# Nanobody mutations at the interface with a GIY-YIG domain-containing protein

The target was a GIY-YIG domain-containing protein, possibly represented by a single domain.

Target sequence: MTQTPTPSLWLVYMVCCHDGSLYTGITNDLSKRLLAHNAGTASRYTRSRLPVVLAYKESQPTRGKALQREAALKKMSRPQKDRLASPAKT

Starting nanobody sequence: EVQLVESGGGLVKPGGSLRLSCAASGFTSIPNMMAWFRQAPGKEREFVSAIDELGSALYADSVKGRFTISRDNAKNSLYLQMNSLRAEDTAVYYCAATVRFIVRVLNEKGYDYWGQGTLVTVSS

Structure prediction before any mutation:
């Protein structure tokens, strides 16, 4: 029996912290991860800068691709990150 | 066409409360981020509060604990409950929104759509 392919679960995201700084991460459950950030249990960086809001997200086909994209985003300067945007809906 | 229309401004004594509303129309999807900014006479427009599509919110330090931002995604409306108002809260308050994901959450340049503003005056 063939199963329907599972949709990608992986996201690369950025949160904007209280002080305006950015944290980049990956997750397969964005709501749970954001709750963990705002509970202070996700990252030392965000724990000292709560609360956070979701500033950016993009889907990735696998965890490995999400990790590669996360690393690429972390290398960006803040001006490069400021230019990130999702395309407008058509 | 997208429109944002603020309402609820007025004259209030120090210590009082006001609730601002922003009615959004013309969007084909709910905005990813909505925010309030304010501009006092002779000053630059400054960030007040922002709320993402999931309901998580940020506040400027000057209003934290006194102001509460909220949104109703079904009505595409944004609100700001302002309590314990002070003279320094006197400003024109602007509703802002974007349908893009942005990293400039605290900066006015991150928002594509703006209302015309509603005046809040806090005076004895």
């Amino acid at each position: 029996m063939t199963q329907t392919p599972t949709p990608s679960l992986w996201l690369v995201y950025m949160v904007c912290c209280h002080d305006g700084s950015l944290y980049t991460g990956i997750t397969n459950d964005l709501s749970k991860r954001l709750l963990a950030h705002n509970a202070g249990t996700a990252s030392r960086y965000t724990r000292s800068r709560l609360p956070v809001v979701l500033a950016y997200k993009e889907s990735q086909p696998t965890r490995g691709k999400a990790l590669q994209r996360e690393a690429a985003l972390k290398k960006m300067s803040r001006p490069q990150k400021d230019r990130l945007a999702s395309p407008a809906k058509t | 066409e997208v429109q944002l229309v603020e309402s609820g401004g007025g004259l209030v004594k120090p210590g009082g409360s006001l609730r601002l509303s922003c009615a959004a129309s013309g969007f084909t999807s709910i905005p990813n981020m909505m925010a309030w900014f304010r501009q006092a006479p002779g000053k630059e427009r400054e960030f007040v509060s922002a709320i993402d599509e999931l309901g998580s919110a940020l506040y400027a330090d000057s209003v934290k604990g006194r102001f509460t931002i909220s949104r109703d995604n079904a009505k595409n409306s944004l609100y700001l409950q302002m309590n314990s108002l002070r003279a320094e809260d006197t400003a024109v308050y602007y509703c802002a929104a974007t349908v893009r994901f942005i990293v400039r959450v605290l900066n006015e340049k991150g928002y594509d759509y703006w209302g015309q503003g509603t005046l809040v005056t806090v005076s004895s």

All structures and binding effects described here were predicted by a model, and none was measured experimentally.

## CDR3 beside the target's C-terminal helix

The first mutation changed binder Val103 to Lys in CDR3. In the starting design, which served as the initial template, the valine lay against target Leu22, Lys81 and Asp82, and its backbone hydrogen-bonded to Arg78. By the model's reckoning, the mutant was a far weaker binder than the template, which was kept. No reliable binding pose emerged, probably because a charged amine was poorly suited to the surface around Leu22, even with Asp82 nearby.

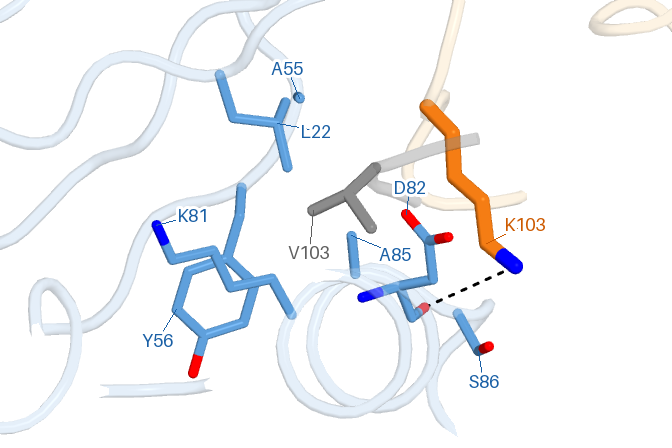
Binder Val103 to Lys, with the old side chain in gray, the new one in orange and target residues, including Leu22, Lys81 and Asp82, in blue. Here and below, any dashes link polar atoms that lie close in one sampled model; the text goes by what most predictions agree on, which may be fewer bonds.

## Contacts around the target's Val53 strand

Binder Ser56, a CDR2 residue resting on target Val53, was mutated to Asn. The prediction classed this mutant as affinity-enhancing, and it became the template. The asparagine only grazed target Leu34, Asn38, Val52 and Val53. Its longer, polar side chain may have helped span the gap between strand and helix, although such light contacts did not clearly explain the gain.

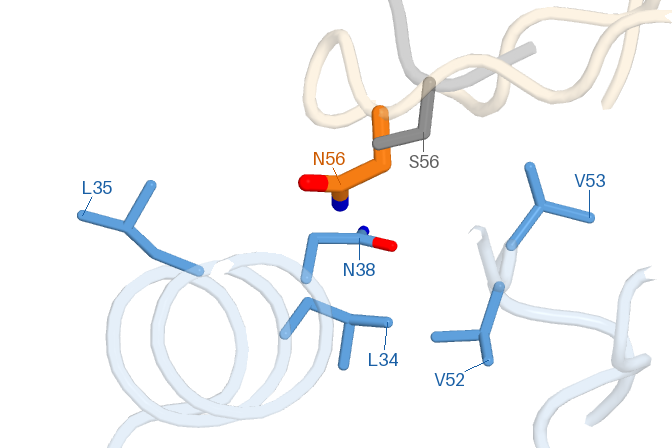
Binder Ser56 to Asn, near target Leu34, Asn38, Val52 and Val53.

Further along CDR2, binder Leu58, which covered target Pro51 and Val53, was changed to Ser. The change seemed to hurt predicted binding severely and was not retained. The model could no longer place the nanobody with confidence, suggesting that a small hydroxyl side chain could not replace leucine on this nonpolar patch.

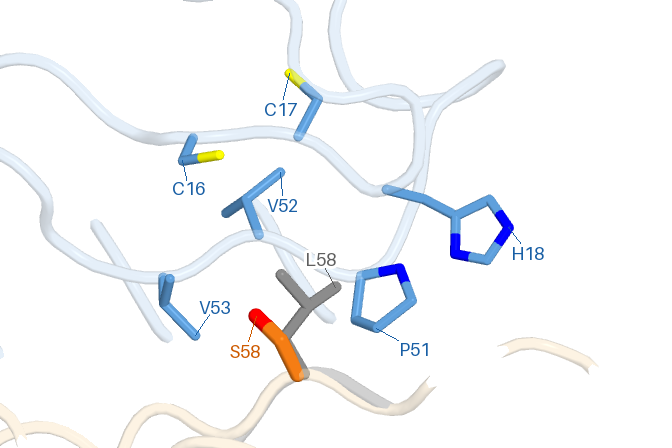
Binder Leu58 to Ser, overlaid on the template's pose beside target Pro51 and Val53.

Binder Asp52 to Ile altered a CDR2 residue that both touched target Leu54 and hydrogen-bonded to its backbone. The model judged the mutant a much weaker binder than the template and gave it no dependable pose. An exposed strand backbone generally needs a polar partner when it is buried, and the isoleucine side chain presumably left that need unmet.

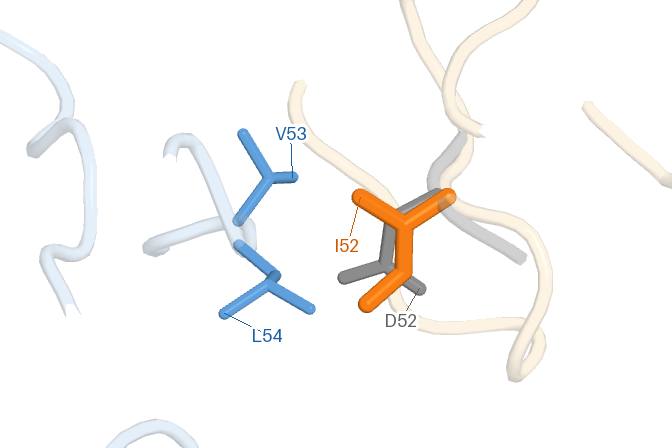
Binder Asp52 to Ile, superimposed on the template's pose with target Val53 and Leu54.

Binder Leu58, still in contact with target Pro51 and Val53, was next mutated to Phe. This mutant was classified as strongly affinity-reducing in the prediction, and its bound arrangement was uncertain. Because phenylalanine is also hydrophobic, nonpolar character alone appeared insufficient. The broad, rigid ring may not have fitted the space that leucine occupied.

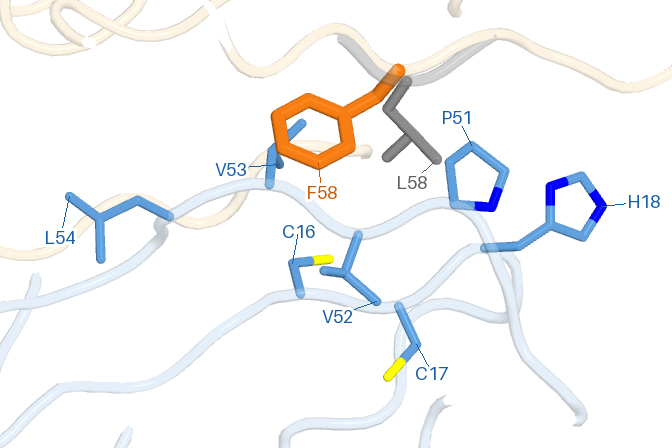
Binder Leu58 to Phe, laid onto the template's pose near target His18, Pro51 and Val53.

In CDR1, binder Met33 also leaned on target Val53, and it too was changed to Phe. In the model, the change appeared to do considerable harm. No well-defined complex was obtained. Methionine can bend to fit among its neighbours, whereas an aromatic ring may have crowded the binder residues converging on Val53.

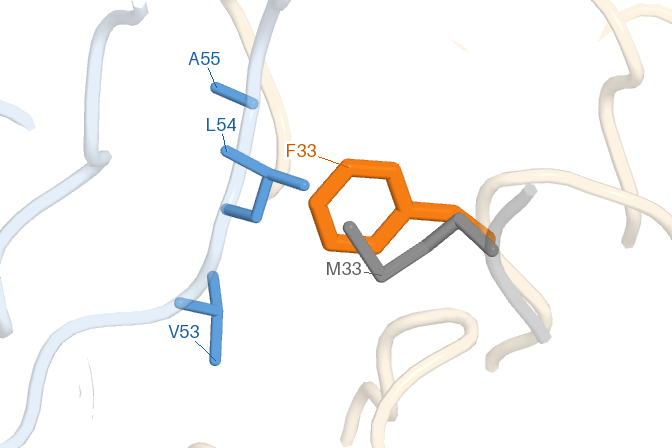
Binder Met33 to Phe, with target Val53, Leu54 and Ala55.

Binder Val105 to Trp affected a CDR3 side chain seated against target Cys16 and Val53, both in strands. As computed, the mutant bound far more weakly than the template, and its placement was unreliable. The likely cause was steric, since an indole needs much more room than a compact valine.

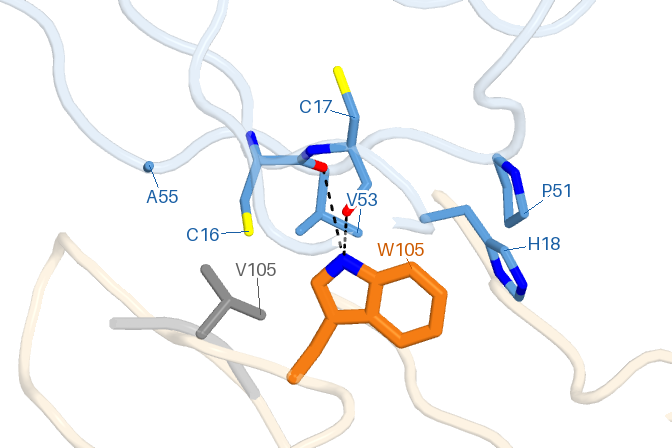
Binder Val105 to Trp, near target Cys16, His18 and Val53.

## The strand surface and its flanking helix and loops

Binder Arg100, in CDR3, lay along Ser86 and Pro87 in the target's C-terminal loop and was mutated to Ser. The predicted classification was strongly affinity-reducing, so the arginine stayed. The mutant had no trustworthy pose. Serine may have been too short to reach that loop, or the arginine may have helped to shape CDR3, but the contacts alone did not account for so large a loss.

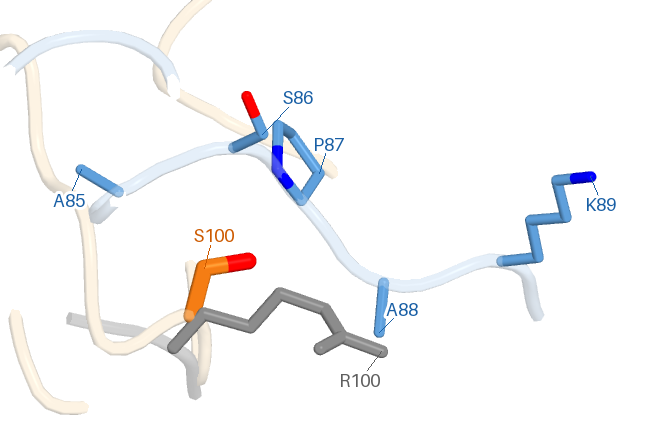
Binder Arg100 to Ser, overlaid on the template's pose with target Ser86, Pro87 and Lys89.

Binder Leu58 to Val shortened the CDR2 side chain that met target Pro51 and Val53. This change seemed to damage modelled binding greatly, leaving no convincing complex. Valine is aliphatic but branches closer to the backbone and probably lacked the reach. Together with the serine and phenylalanine mutants, it suggested that the site depended on leucine's particular length and shape.

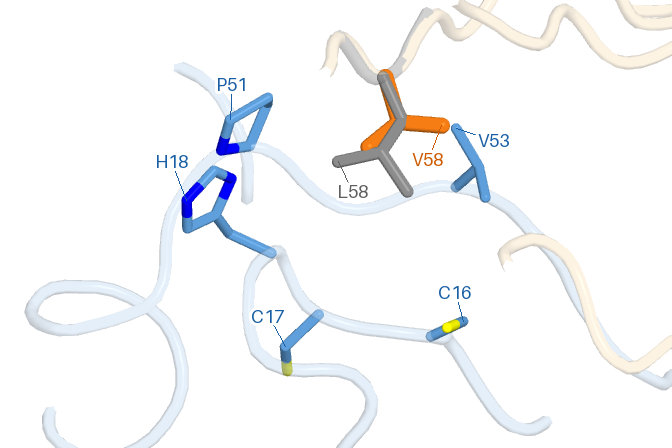
Binder Leu58 to Val, superimposed on the template's pose beside target Pro51 and Val53.

Binder Val103 was then mutated to Leu. In the current template, this CDR3 valine contacted target Met14, Leu22 and Asp82. By the model's estimate, the mutant was a stronger binder, and it became the template, with Asn56 carried along. The leucine touched target Met14, Leu22, Ala55, Lys81 and Ala85, apparently filling more of the largely nonpolar space between the strands and the helix. Elsewhere, binder Phe101 gained contact with target Ala85, while binder Arg104 came close to the like charge of target Arg78.

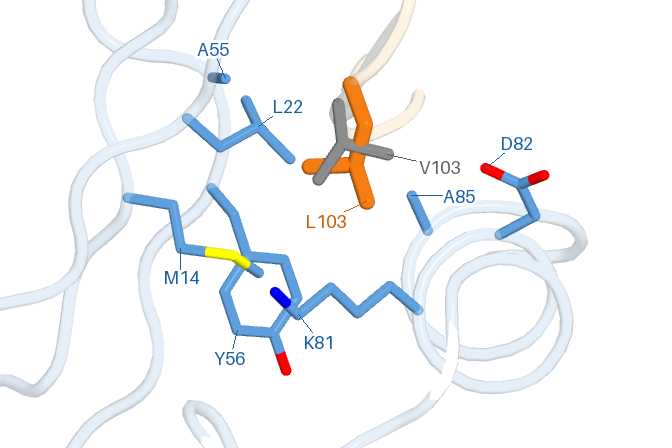
Binder Val103 to Leu, among target Met14, Leu22, Ala55, Lys81 and Ala85.

Binder Phe101, whose ring extended from CDR3 onto target Tyr56, Lys57 and Ala85, was changed to Glu. The model classed the mutant as sharply affinity-reducing and could not settle on a pose. Although glutamate could in principle pair with Lys57, the site seemed to require a broad nonpolar surface that a carboxylate could not supply.

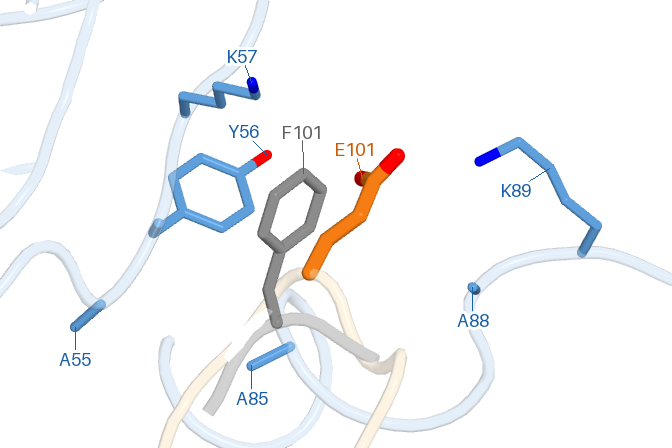
Binder Phe101 to Glu, laid onto the template's pose with target Tyr56, Lys57 and Ala85.

Binder Ala50, a CDR2 residue with no consistent target contact, was mutated to Trp. The change appeared very harmful to predicted binding, and no credible bound structure resulted. With no direct contact to lose, the effect probably came from added bulk, which could have displaced neighbouring binder side chains or obstructed the approach of the target strand.

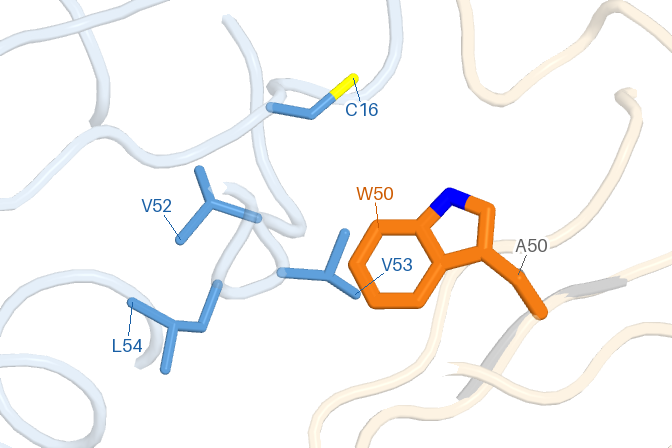
Binder Ala50 to Trp, overlaid on the template's pose near target Cys16, Val53 and Leu54.

Binder Leu106 to Arg changed a CDR3 residue that only brushed the target loop formed by His18, Asp19 and Gly20. The model rated the mutant a stronger binder than the template, and Arg106 was carried forward with Asn56 and Leu103. The arginine hydrogen-bonded to both the backbone and the side chain of target His18, and the backbone of binder Phe101 gained a hydrogen bond to target Ser86. This polar loop was probably better served by a hydrogen-bond donor than by a hydrocarbon.

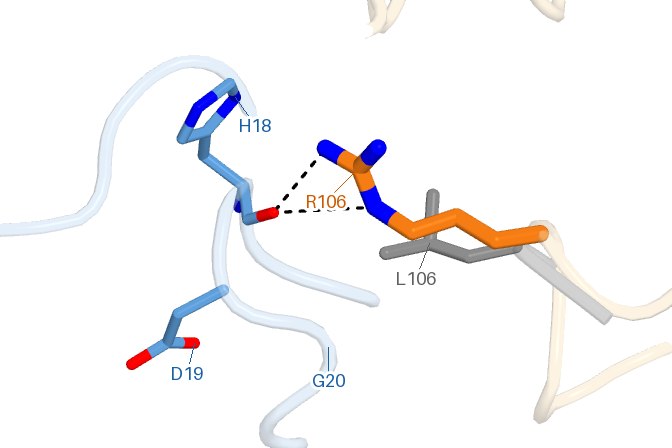
Binder Leu106 to Arg, beside target His18, Asp19 and Gly20.

Binder Leu103 was next changed to Arg. The leucine sat among target Met14, Leu22, Ala55, Lys81 and Ala85, with its backbone hydrogen-bonded to Arg78. The computed classification was strongly affinity-reducing. Like the earlier lysine mutant, this one could not be positioned reliably, supporting the inference that the pocket disfavored long, positively charged side chains.

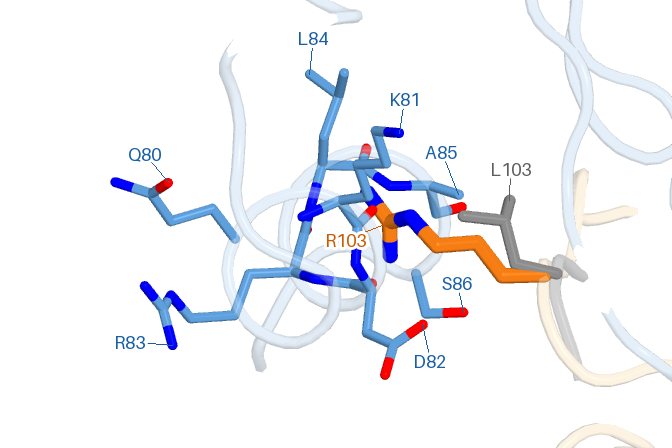
Binder Leu103 to Arg, superimposed on the template's pose with target Lys81, Asp82 and Ala85.

Binder Leu103, in that same pocket, was also mutated back to Val. The change seemed to hurt predicted binding badly, and leucine was kept. Valine touched target Leu22 and Asp82 and preserved the backbone bond to Arg78, but lost Met14, Ala55, Lys81 and Ala85. Binder Arg100 gained contact with target Pro87, while binder Phe101 lost its bond to target Ser86. Incomplete filling of the pocket was the likeliest explanation.

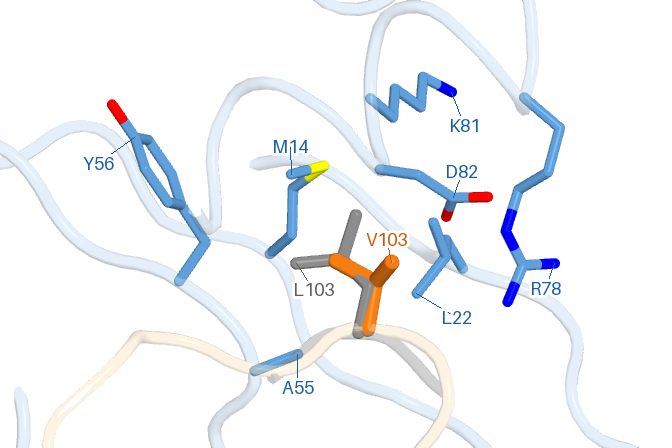
Binder Leu103 to Val, with target Met14, Leu22, Arg78 and Asp82.

## The margins of the interface

Binder Glu53, which formed a salt bridge from CDR2 to target Lys57, was mutated to Met. By the model's reckoning, the mutant was about as good a binder as the template, which remained unchanged. Methionine lay against Lys57, and binder Arg104 no longer packed against target Asp82. Nonpolar contact with the lysine's hydrocarbon stem may have compensated for the missing charge pair.

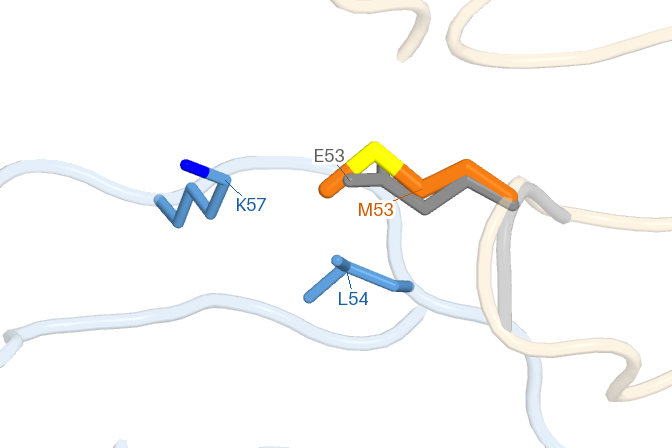
Binder Glu53 to Met, near target Leu54 and Lys57.

The binder's own Leu54, in CDR2, rested on Leu30 and Leu34 of a target helix and was changed to Val. This mutant was predicted to be affinity-reducing and was set aside. The valine only skimmed target Ser31 and Leu34, probably because it was too short to engage the helix. Binder Asn56 also lost its packing against target Leu34, and binder Phe101 its backbone bond to target Ser86.

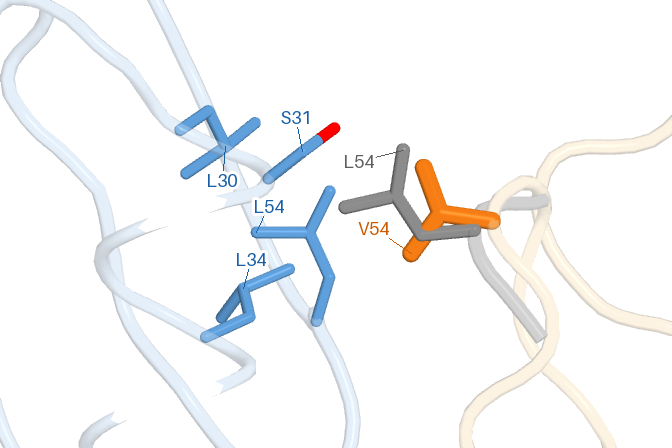
Binder Leu54 to Val, with target Leu30, Ser31 and Leu34.

Binder Arg106, the CDR3 residue hydrogen-bonded to the backbone and side chain of target His18, was mutated to Gln. The change seemed to make little difference to modelled binding, and arginine was retained. Glutamine kept only the bond to the His18 backbone, and binder Arg104 lost its packing against target Asp82. That backbone bond therefore appeared to matter more than a positive charge at position 106.

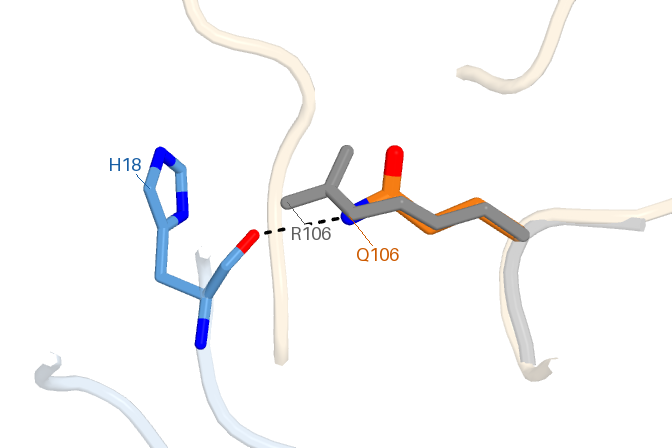
Binder Arg106 to Gln, beside target His18.

## The interface as a whole

The best design combined Ser56 to Asn, Val103 to Leu and Leu106 to Arg. It was predicted to bind far better than the starting nanobody, with a confidently modelled interface. In this complex, binder Asn56 packed against target Leu34 and Val53 and hydrogen-bonded to Asn38, offering a plausible basis for its earlier benefit.

Best nanobody sequence: EVQLVESGGGLVKPGGSLRLSCAASGFTSIPNMMAWFRQAPGKEREFVSAIDELGNALYADSVKGRFTISRDNAKNSLYLQMNSLRAEDTAVYYCAATVRFILRVRNEKGYDYWGQGTLVTVSS

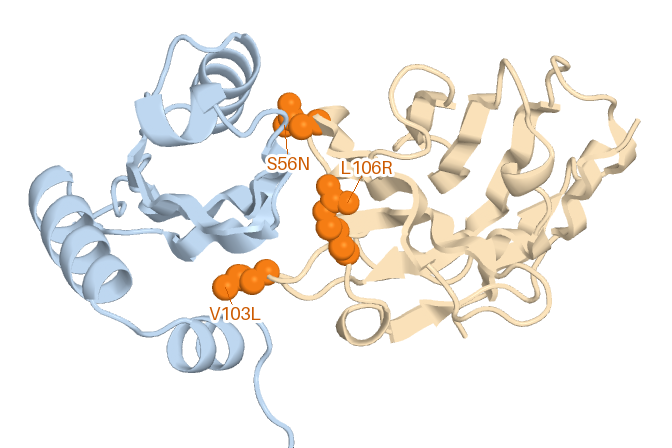
The whole final complex, with the target in pale blue, the binder in pale orange and the mutated side chains Asn56, Leu103 and Arg106 as orange spheres.

The predictions favored a binder that fitted closely against two largely nonpolar regions of this target. Around target Val53, they preferred a flexible Met33, a compact Val105 and specifically leucine at binder position 58, with binder Leu54 reaching the adjacent helix. Between the strands and the C-terminal helix, they preferred an aromatic binder Phe101 and, at position 103, a leucine large enough to fill the pocket.

Among the polar positions, the predictions favored binder Asp52 against the backbone of target Leu54, Asn56 near target Asn38, and a hydrogen-bond donor such as Arg or Gln at position 106 for the backbone of target His18. Binder Arg100 was best retained, for unclear reasons, whereas position 53 accepted either Glu or Met. The binder changes to avoid, according to the model, were added aromatic bulk at positions 33, 50, 58 and 105, shorter side chains at 54, 58, 100 and 103, a nonpolar residue at 52, negative charge at 101 and positive charge at 103.